Biochemist: The starting design is an 87-residue minibinder against a DUF6292 domain-containing protein from Actinophytocola.

Target: MELEPRSRTARGLRRYVRLVSEALGQSGDAFWVHVDSPATGYVPLDGRAPAFPDRDLALLWDERHGWCGAIETASGEDLIVLSYLGVDVVPPPRVVAKFAEELIAGMGPGQAEPPAFRSAEADDDLLERLNQYAPAPDLQLI

Starting design: MKRYILVIITYKGKSLDYTRRLRNDDEKAEIVKEGLKEFAKKFGEIAEKLYRVIDKYGPDELQKLLKEVNSYPGVSLEVYLITEPDN

Co-folded model of the target and the binder:
Amino acid sequence: MELEPRSRTARGLRRYVRLVSEALGQSGDAFWVHVDSPATGYVPLDGRAPAFPDRDLALLWDERHGWCGAIETASGEDLIVLSYLGVDVVPPPRVVAKFAEELIAGMGPGQAEPPAFRSAEADDDLLERLNQYAPAPDLQLI
Amino acid sequence: MKRYILVIITYKGKSLDYTRRLRNDDEKAEIVKEGLKEFAKKFGEIAEKLYRVIDKYGPDELQKLLKEVNSYPGVSLEVYLITEPDN
């Protein structure tokens, strides 16, 4: 999907990703969202996967596959998916945080195959679910 | 109350929505520069201009930075303060 940056759905996605970041309880506090097609989110993790101790670890979200854990290559140009959460395209933030904790603990959570949350035949409610995360507008242009 | 800086950069129909917690008011320029750097990684056509403008202006020159970036053809840079309740 492609969203206007100030739309309710874009605010909803930004807040949803923010709540995931906050549920992690990390010292890092940056995250970003692309509202172009496909919509994506990125949350850096402080911890690292035990199998890849020299690589930065992050949570990635996209509208088709939901959340996954991924590592950055040495160049920082590419991401390699380690595991997909696989439960739901937008599970509660605490569920995502638990997945991240299990990745860092080396517990092998999630699944190897990308889930197909947005099939061509399925009517989906992603926009409505994201809209429910949108706060009342409180944006001050700088 | 929690405060965040939201940086929205658009170029040729592509956009990045970068967000970071604002702990001190003197961090605003740093956060905007972080958003510009992330955008530059994805869009090499304007990356050189963005890297130069990031180096050109210091932490007290945010409005000059915003004005110059917005003068680039096809570029839109908007910066917002977001205030959210603790929860």

How does it sit?

Structural biologist: Binder strand 2 pairs with the target strand around F31 and V33, while strand 3 pairs with the target's tail at Q140 and I142. Binder D17, E78 and E84 form salt bridges with target R14, R6 and R18, respectively. These interfaces are modelled, and all binding effects are predicted from them, not measured.

Biochemist: The first trial changes the binder by L16F/E84R. L16 rests on target W32 and H34, and E84 pairs with target R18. What happens?

Structural biologist: The pair is predicted to diminish binding, and no reliable pose emerges. Arginine facing target R18 probably turns attraction into repulsion, though the bulkier F16 could also contribute.

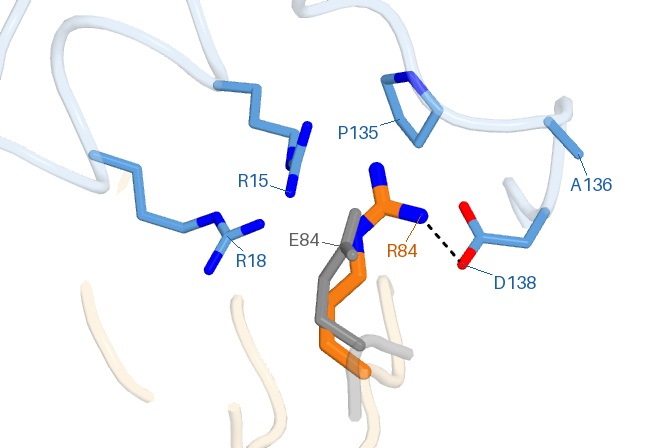
Binder change E84R near target R15, R18 and D138, with the old side chain gray, the new one orange and target residues blue. Each close-up shows one of several predicted models, with close polar atoms joined by dashes; the discussion ignores those that don't recur across predictions.

Biochemist: Back on the starting design, what about L6P/Y18D? L6 touches target R14, and Y18 lies against target W32.

Structural biologist: Predicted binding diminishes, with the binder's placement uncertain. Proline removes a backbone hydrogen-bond donor and aspartate gives up an aromatic surface, so either might unsettle its strand.

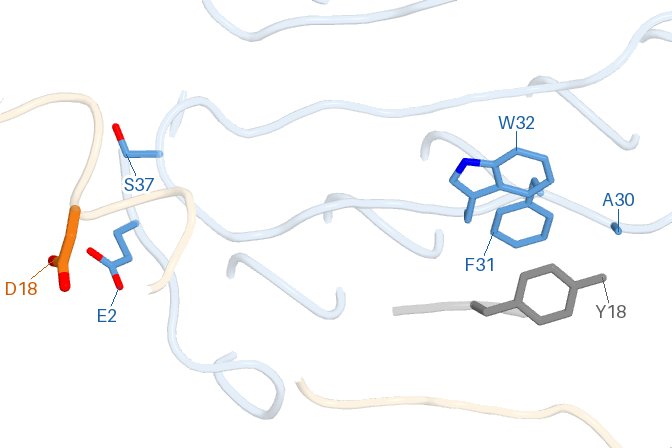
Y18D laid onto the earlier pose, near target A30, F31 and W32.

Biochemist: And L6F/E84Q, at the contacts with target R14 and R18?

Structural biologist: This is also predicted to diminish binding. There is no trustworthy pose to inspect, but neutral glutamine cannot keep the salt bridge, and phenylalanine may fit poorly.

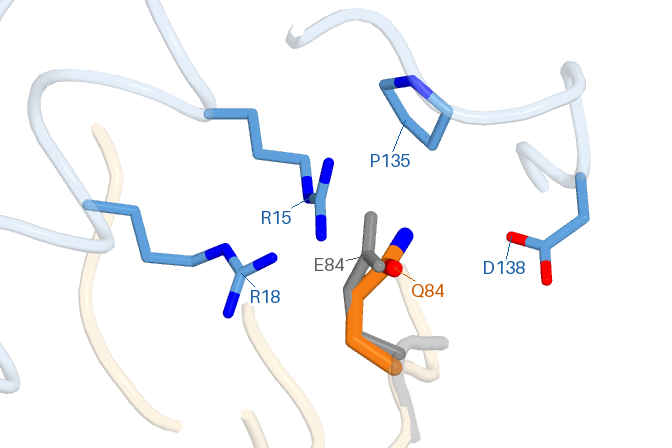
E84Q beside target R15 and R18.

Biochemist: L16Q/V79F alters the leucine on target W32 and H34, and the valine paired with target I142.

Structural biologist: Predicted binding is essentially unchanged, so neither change is kept. Q16 hydrogen-bonds to target H34 but leaves W32. F79 still touches target I142, now joined by binder I5, but loses its backbone bond. Gains and losses may cancel.

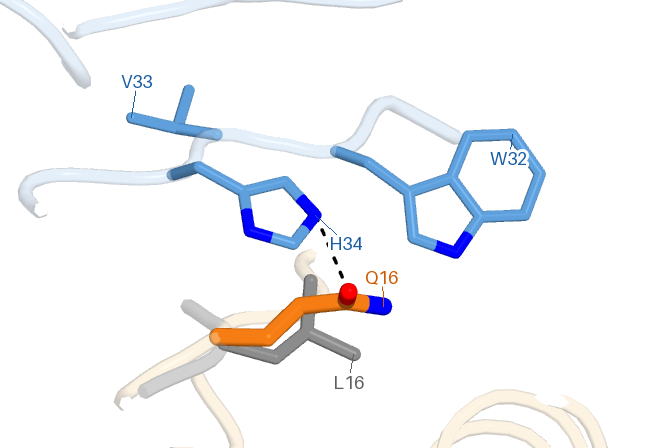
L16Q beside target W32 and H34.

Biochemist: In D17T/F39A, D17 has a salt bridge to target R14 and a backbone bond to V33. F39, in binder helix 1, has no lasting target contact.

Structural biologist: Binding is expected to diminish, and the pose is unresolved. Threonine lacks the charge, while shrinking F39 might loosen the binder's own fold.

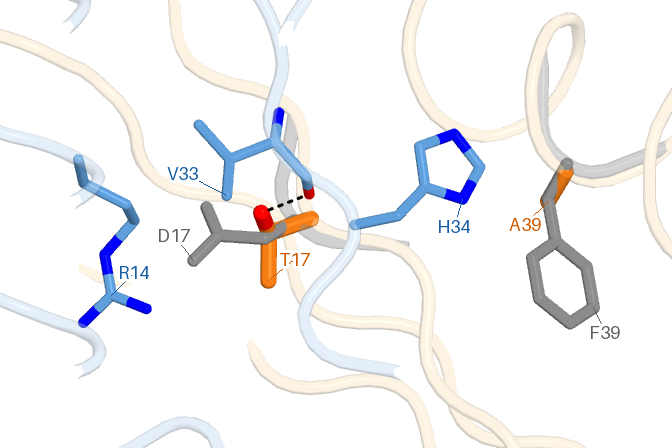
D17T/F39A with target R14, V33 and H34.

Biochemist: What does L6K/E78H do? L6 meets target R14, and E78 bridges to target R6.

Structural biologist: It is predicted to diminish binding, again without a dependable pose. Adding a positive charge and removing a negative one plausibly suits neither target arginine.

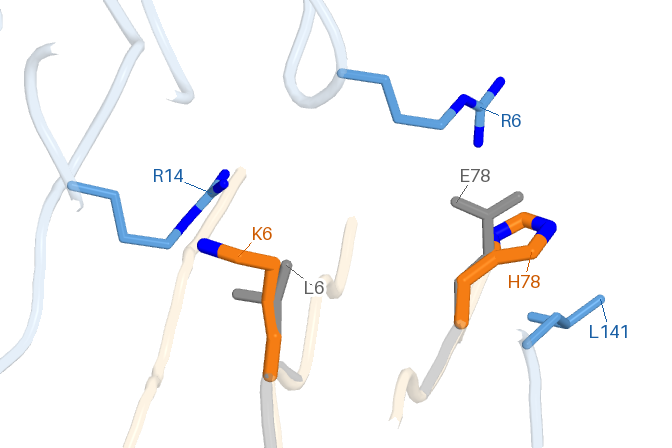
L6K/E78H laid onto the earlier pose, with target R6, R14 and L141.

Biochemist: L6E/E38R changes that same leucine by target R14, plus a helix 1 glutamate resting on target W32.

Structural biologist: Together they are predicted to boost binding greatly, and this becomes the working design. E6 forms a salt bridge with target R14, and R38 stays against W32, although binder Y80 leaves target Q140. Charge pairing is a likely reason, but arginine also suits an aromatic face, so the credit cannot be divided.

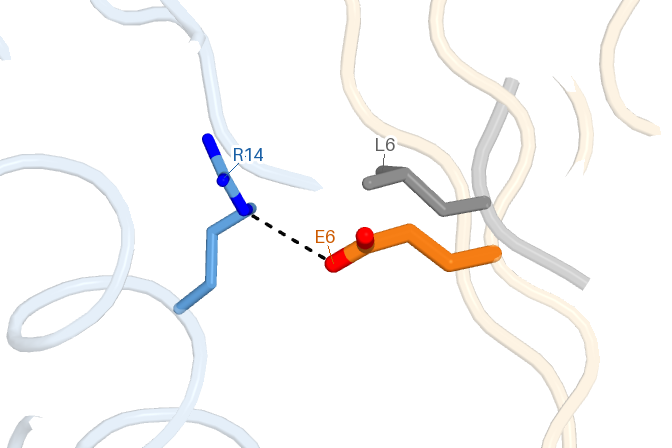
L6E beside target R14.

Biochemist: On that background comes S15F/K41Y. S15 makes hydrogen bonds involving backbone with target H34 and D36; K41, in helix 1, only grazes target G76.

Structural biologist: Modelled binding diminishes. F15 lies against target P5 and V35 without those bonds, and Y41 merely brushes target E77. The new packing may not repay the lost hydrogen bonding.

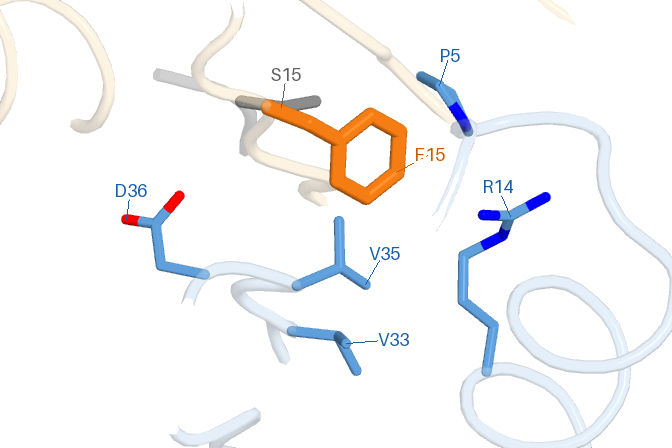
S15F among target P5, V35 and D36.

Biochemist: What about D17G/Y72I? D17 still engages target R14 and V33, while Y72 is a loop residue with no consistent target contact.

Structural biologist: A large boost in binding is predicted, and both changes join the working design. G17 gives up the salt bridge but keeps the backbone bond to target V33. Binder I8 now reaches target R14 and binder K14 bridges to target D36, though binder S15 loses its bond there. With E6 already pairing with the arginine, glycine may make room for a better fit. I72 could also help indirectly.

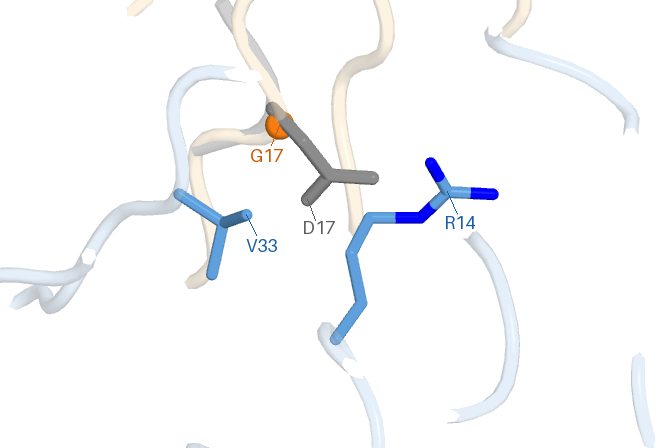
D17G beside target R14 and V33.

Biochemist: Y4F/Y18F removes two hydroxyls. Y4, on strand 1, touches target R18 and hydrogen-bonds to E22; Y18 covers target A30 and W32.

Structural biologist: Their removal is predicted to diminish binding. Both rings keep their neighbours, but the bond to target E22 disappears and some packing elsewhere goes too. That suggests the Y4 hydroxyl matters, without isolating it.

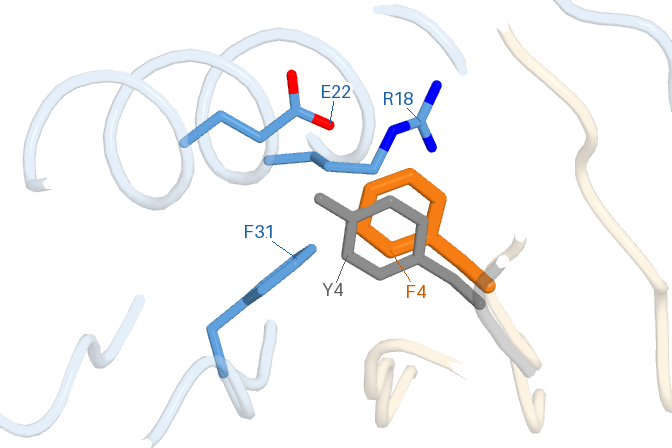
Y4F near target R18, E22 and F31.

Biochemist: L16Y/T19S lies along strand 2, where L16 contacts target W32 and H34, and T19 pairs with target F31.

Structural biologist: Predicted binding diminishes sharply. Y16 keeps target W32 but loses H34, while S19 retains both backbone pairing and packing with target F31. Tyrosine may be too bulky here, and serine favors a strand less than threonine does.

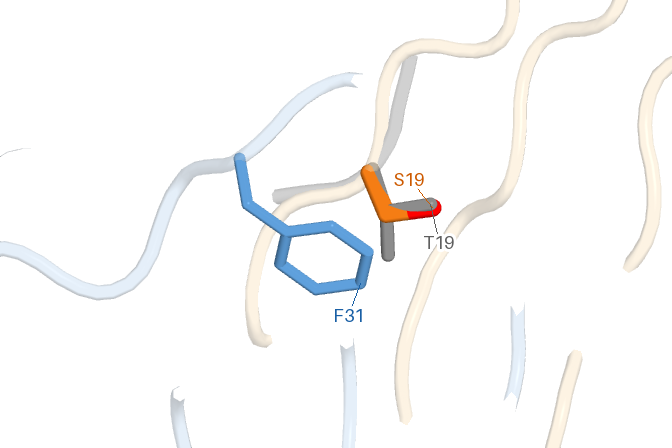
T19S beside target F31.

Biochemist: And G17T/R38E? G17 bonds to the backbone of target V33, and R38 leans on target W32.

Structural biologist: That combination is predicted to diminish binding. Both contacts survive, but T17 now touches target R14 while binder I8 loses it, and binder S15 loses its backbone pairing with target V35. Threonine may crowd the site, though reversing the charge at 38 could matter too.

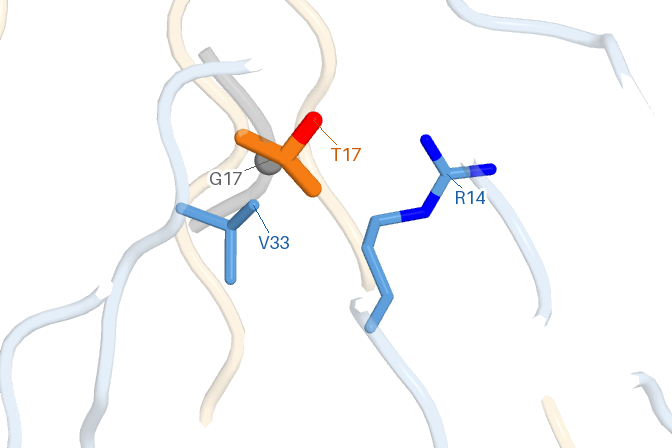
G17T beside target R14 and V33.

Biochemist: In R20Y/V79Q, R20 sits against target A30, and V79 holds target I142 through both backbone and side chain.

Structural biologist: Binding is expected to diminish greatly. Those contacts persist, and Q79 even adds a hydrogen bond to target I142, so they explain little. The cost may lie nearby, where binder T19 loses its backbone bond to target F31 and binder Y18 leaves target A30.

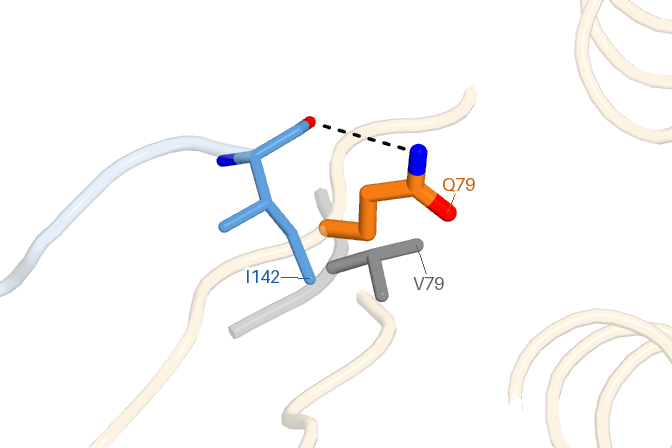
V79Q beside target I142.

Biochemist: E6L/K14E changes the partners of target R14 and D36, respectively. What follows?

Structural biologist: Greatly diminished binding is the prediction. Both salt bridges vanish: L6 moves to target F31, and E14 to target W32 and H34. Binder S15 also loses its pairing with target V35. Repulsion from target D36 and the missing acid at binder position 6 may together shift the sheet.

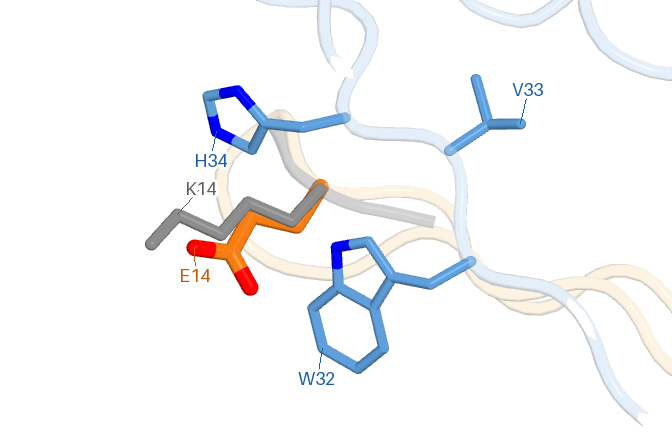
K14E near target W32, V33 and H34, with the old binder laid onto the new pose.

Biochemist: How about Y4K/R23L? Y4 contacts target R18 and E22, and loop residue R23 has no stable target partner in the working design.

Structural biologist: It is predicted to diminish binding substantially. K4 hardly reaches either residue, and L23 finds no partner. Binder K14 and S15 also lose their hold on target D36 and V35. Lysine could in principle pair with target E22, but it apparently cannot replace the ring beside the positive R18.

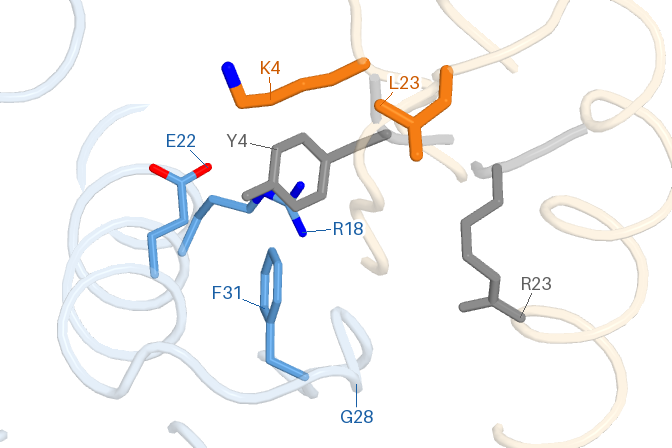
Y4K/R23L with target R18, E22, G28 and F31.

Biochemist: G17T/L22P involves the glycine paired with target V33 and a loop leucine that makes no regular target contact.

Structural biologist: Computed binding diminishes steeply. T17 keeps the backbone bond and again takes over from binder I8 at target R14, while the salt bridge to target D36 goes. The repeated pattern supports crowding at 17, although P22, still off the interface, might strain its loop.

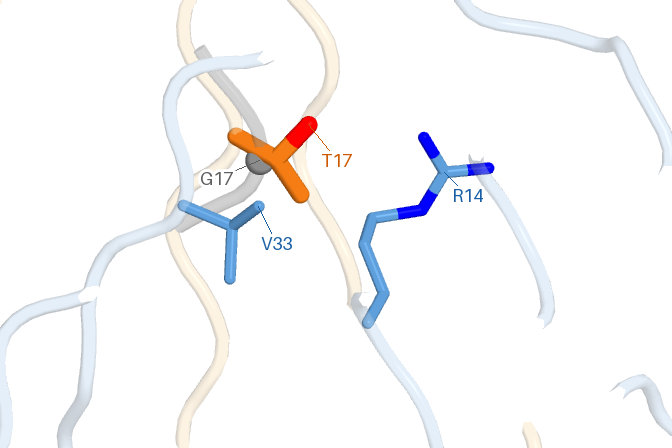
G17T with target R14 and V33.

Biochemist: What of R38M/E78G, where R38 rests on target W32 and E78 pairs with target R6?

Structural biologist: These changes are predicted to diminish binding greatly. M38 still meets target W32, but G78 loses contact, and a new salt bridge from binder E84 to target R15 does not compensate. The lost charge pair and a more flexible strand 3 are plausible causes, though methionine may share the blame.

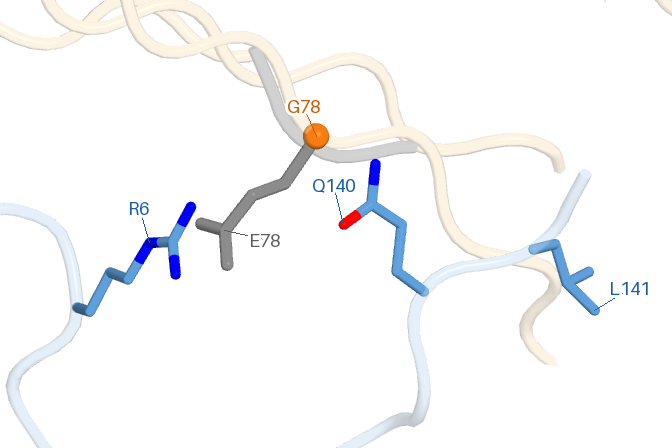
E78G near target R6, Q140 and L141.

Biochemist: Which design comes out best overall?

Structural biologist: The one carrying L6E/D17G/E38R/Y72I, which is predicted to bind far better than the start.

Final design: MKRYIEVIITYKGKSLGYTRRLRNDDEKAEIVKEGLKRFAKKFGEIAEKLYRVIDKYGPDELQKLLKEVNSIPGVSLEVYLITEPDN

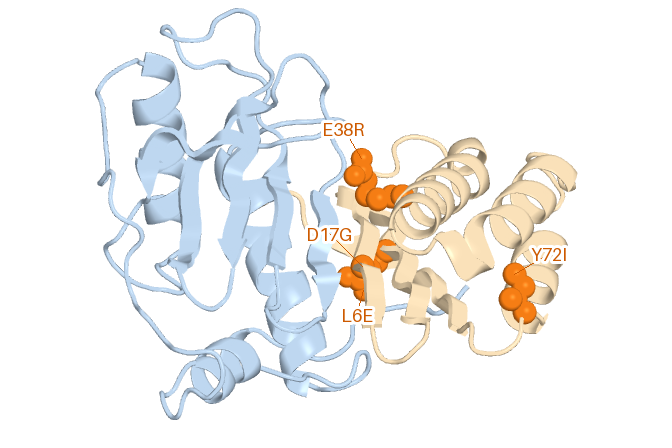
The final complex, with the target pale blue, the binder pale orange and side chains that differ from the start as orange spheres.

Biochemist: So what does this target want from a binder?

Structural biologist: The predictions favor backbone pairing along two strands: binder S15, G17 and T19 with target V35, V33 and F31, and binder V79 and L81 with target I142 and Q140. Around that they favor complementary charges, with acids at binder 6, 78 and 84 facing target R14, R6 and R18, and lysine at binder 14 facing target D36.

They also favor tyrosine at binder 4 to reach target E22, and glycine at 17 with I8 against target R14. Binder L16, Y18 and R38 surround target W32, while the hydrophobic stretch from binder V79 to I82 holds the target's tail. Glutamine at 16 with phenylalanine at 79 appears tolerated.

The predictions argue against removing or reversing those charges, putting aromatic rings at binder 15 or 16, placing threonine at 17, or introducing proline into the sheet. Because every trial pairs two changes, each single-position preference remains an inference.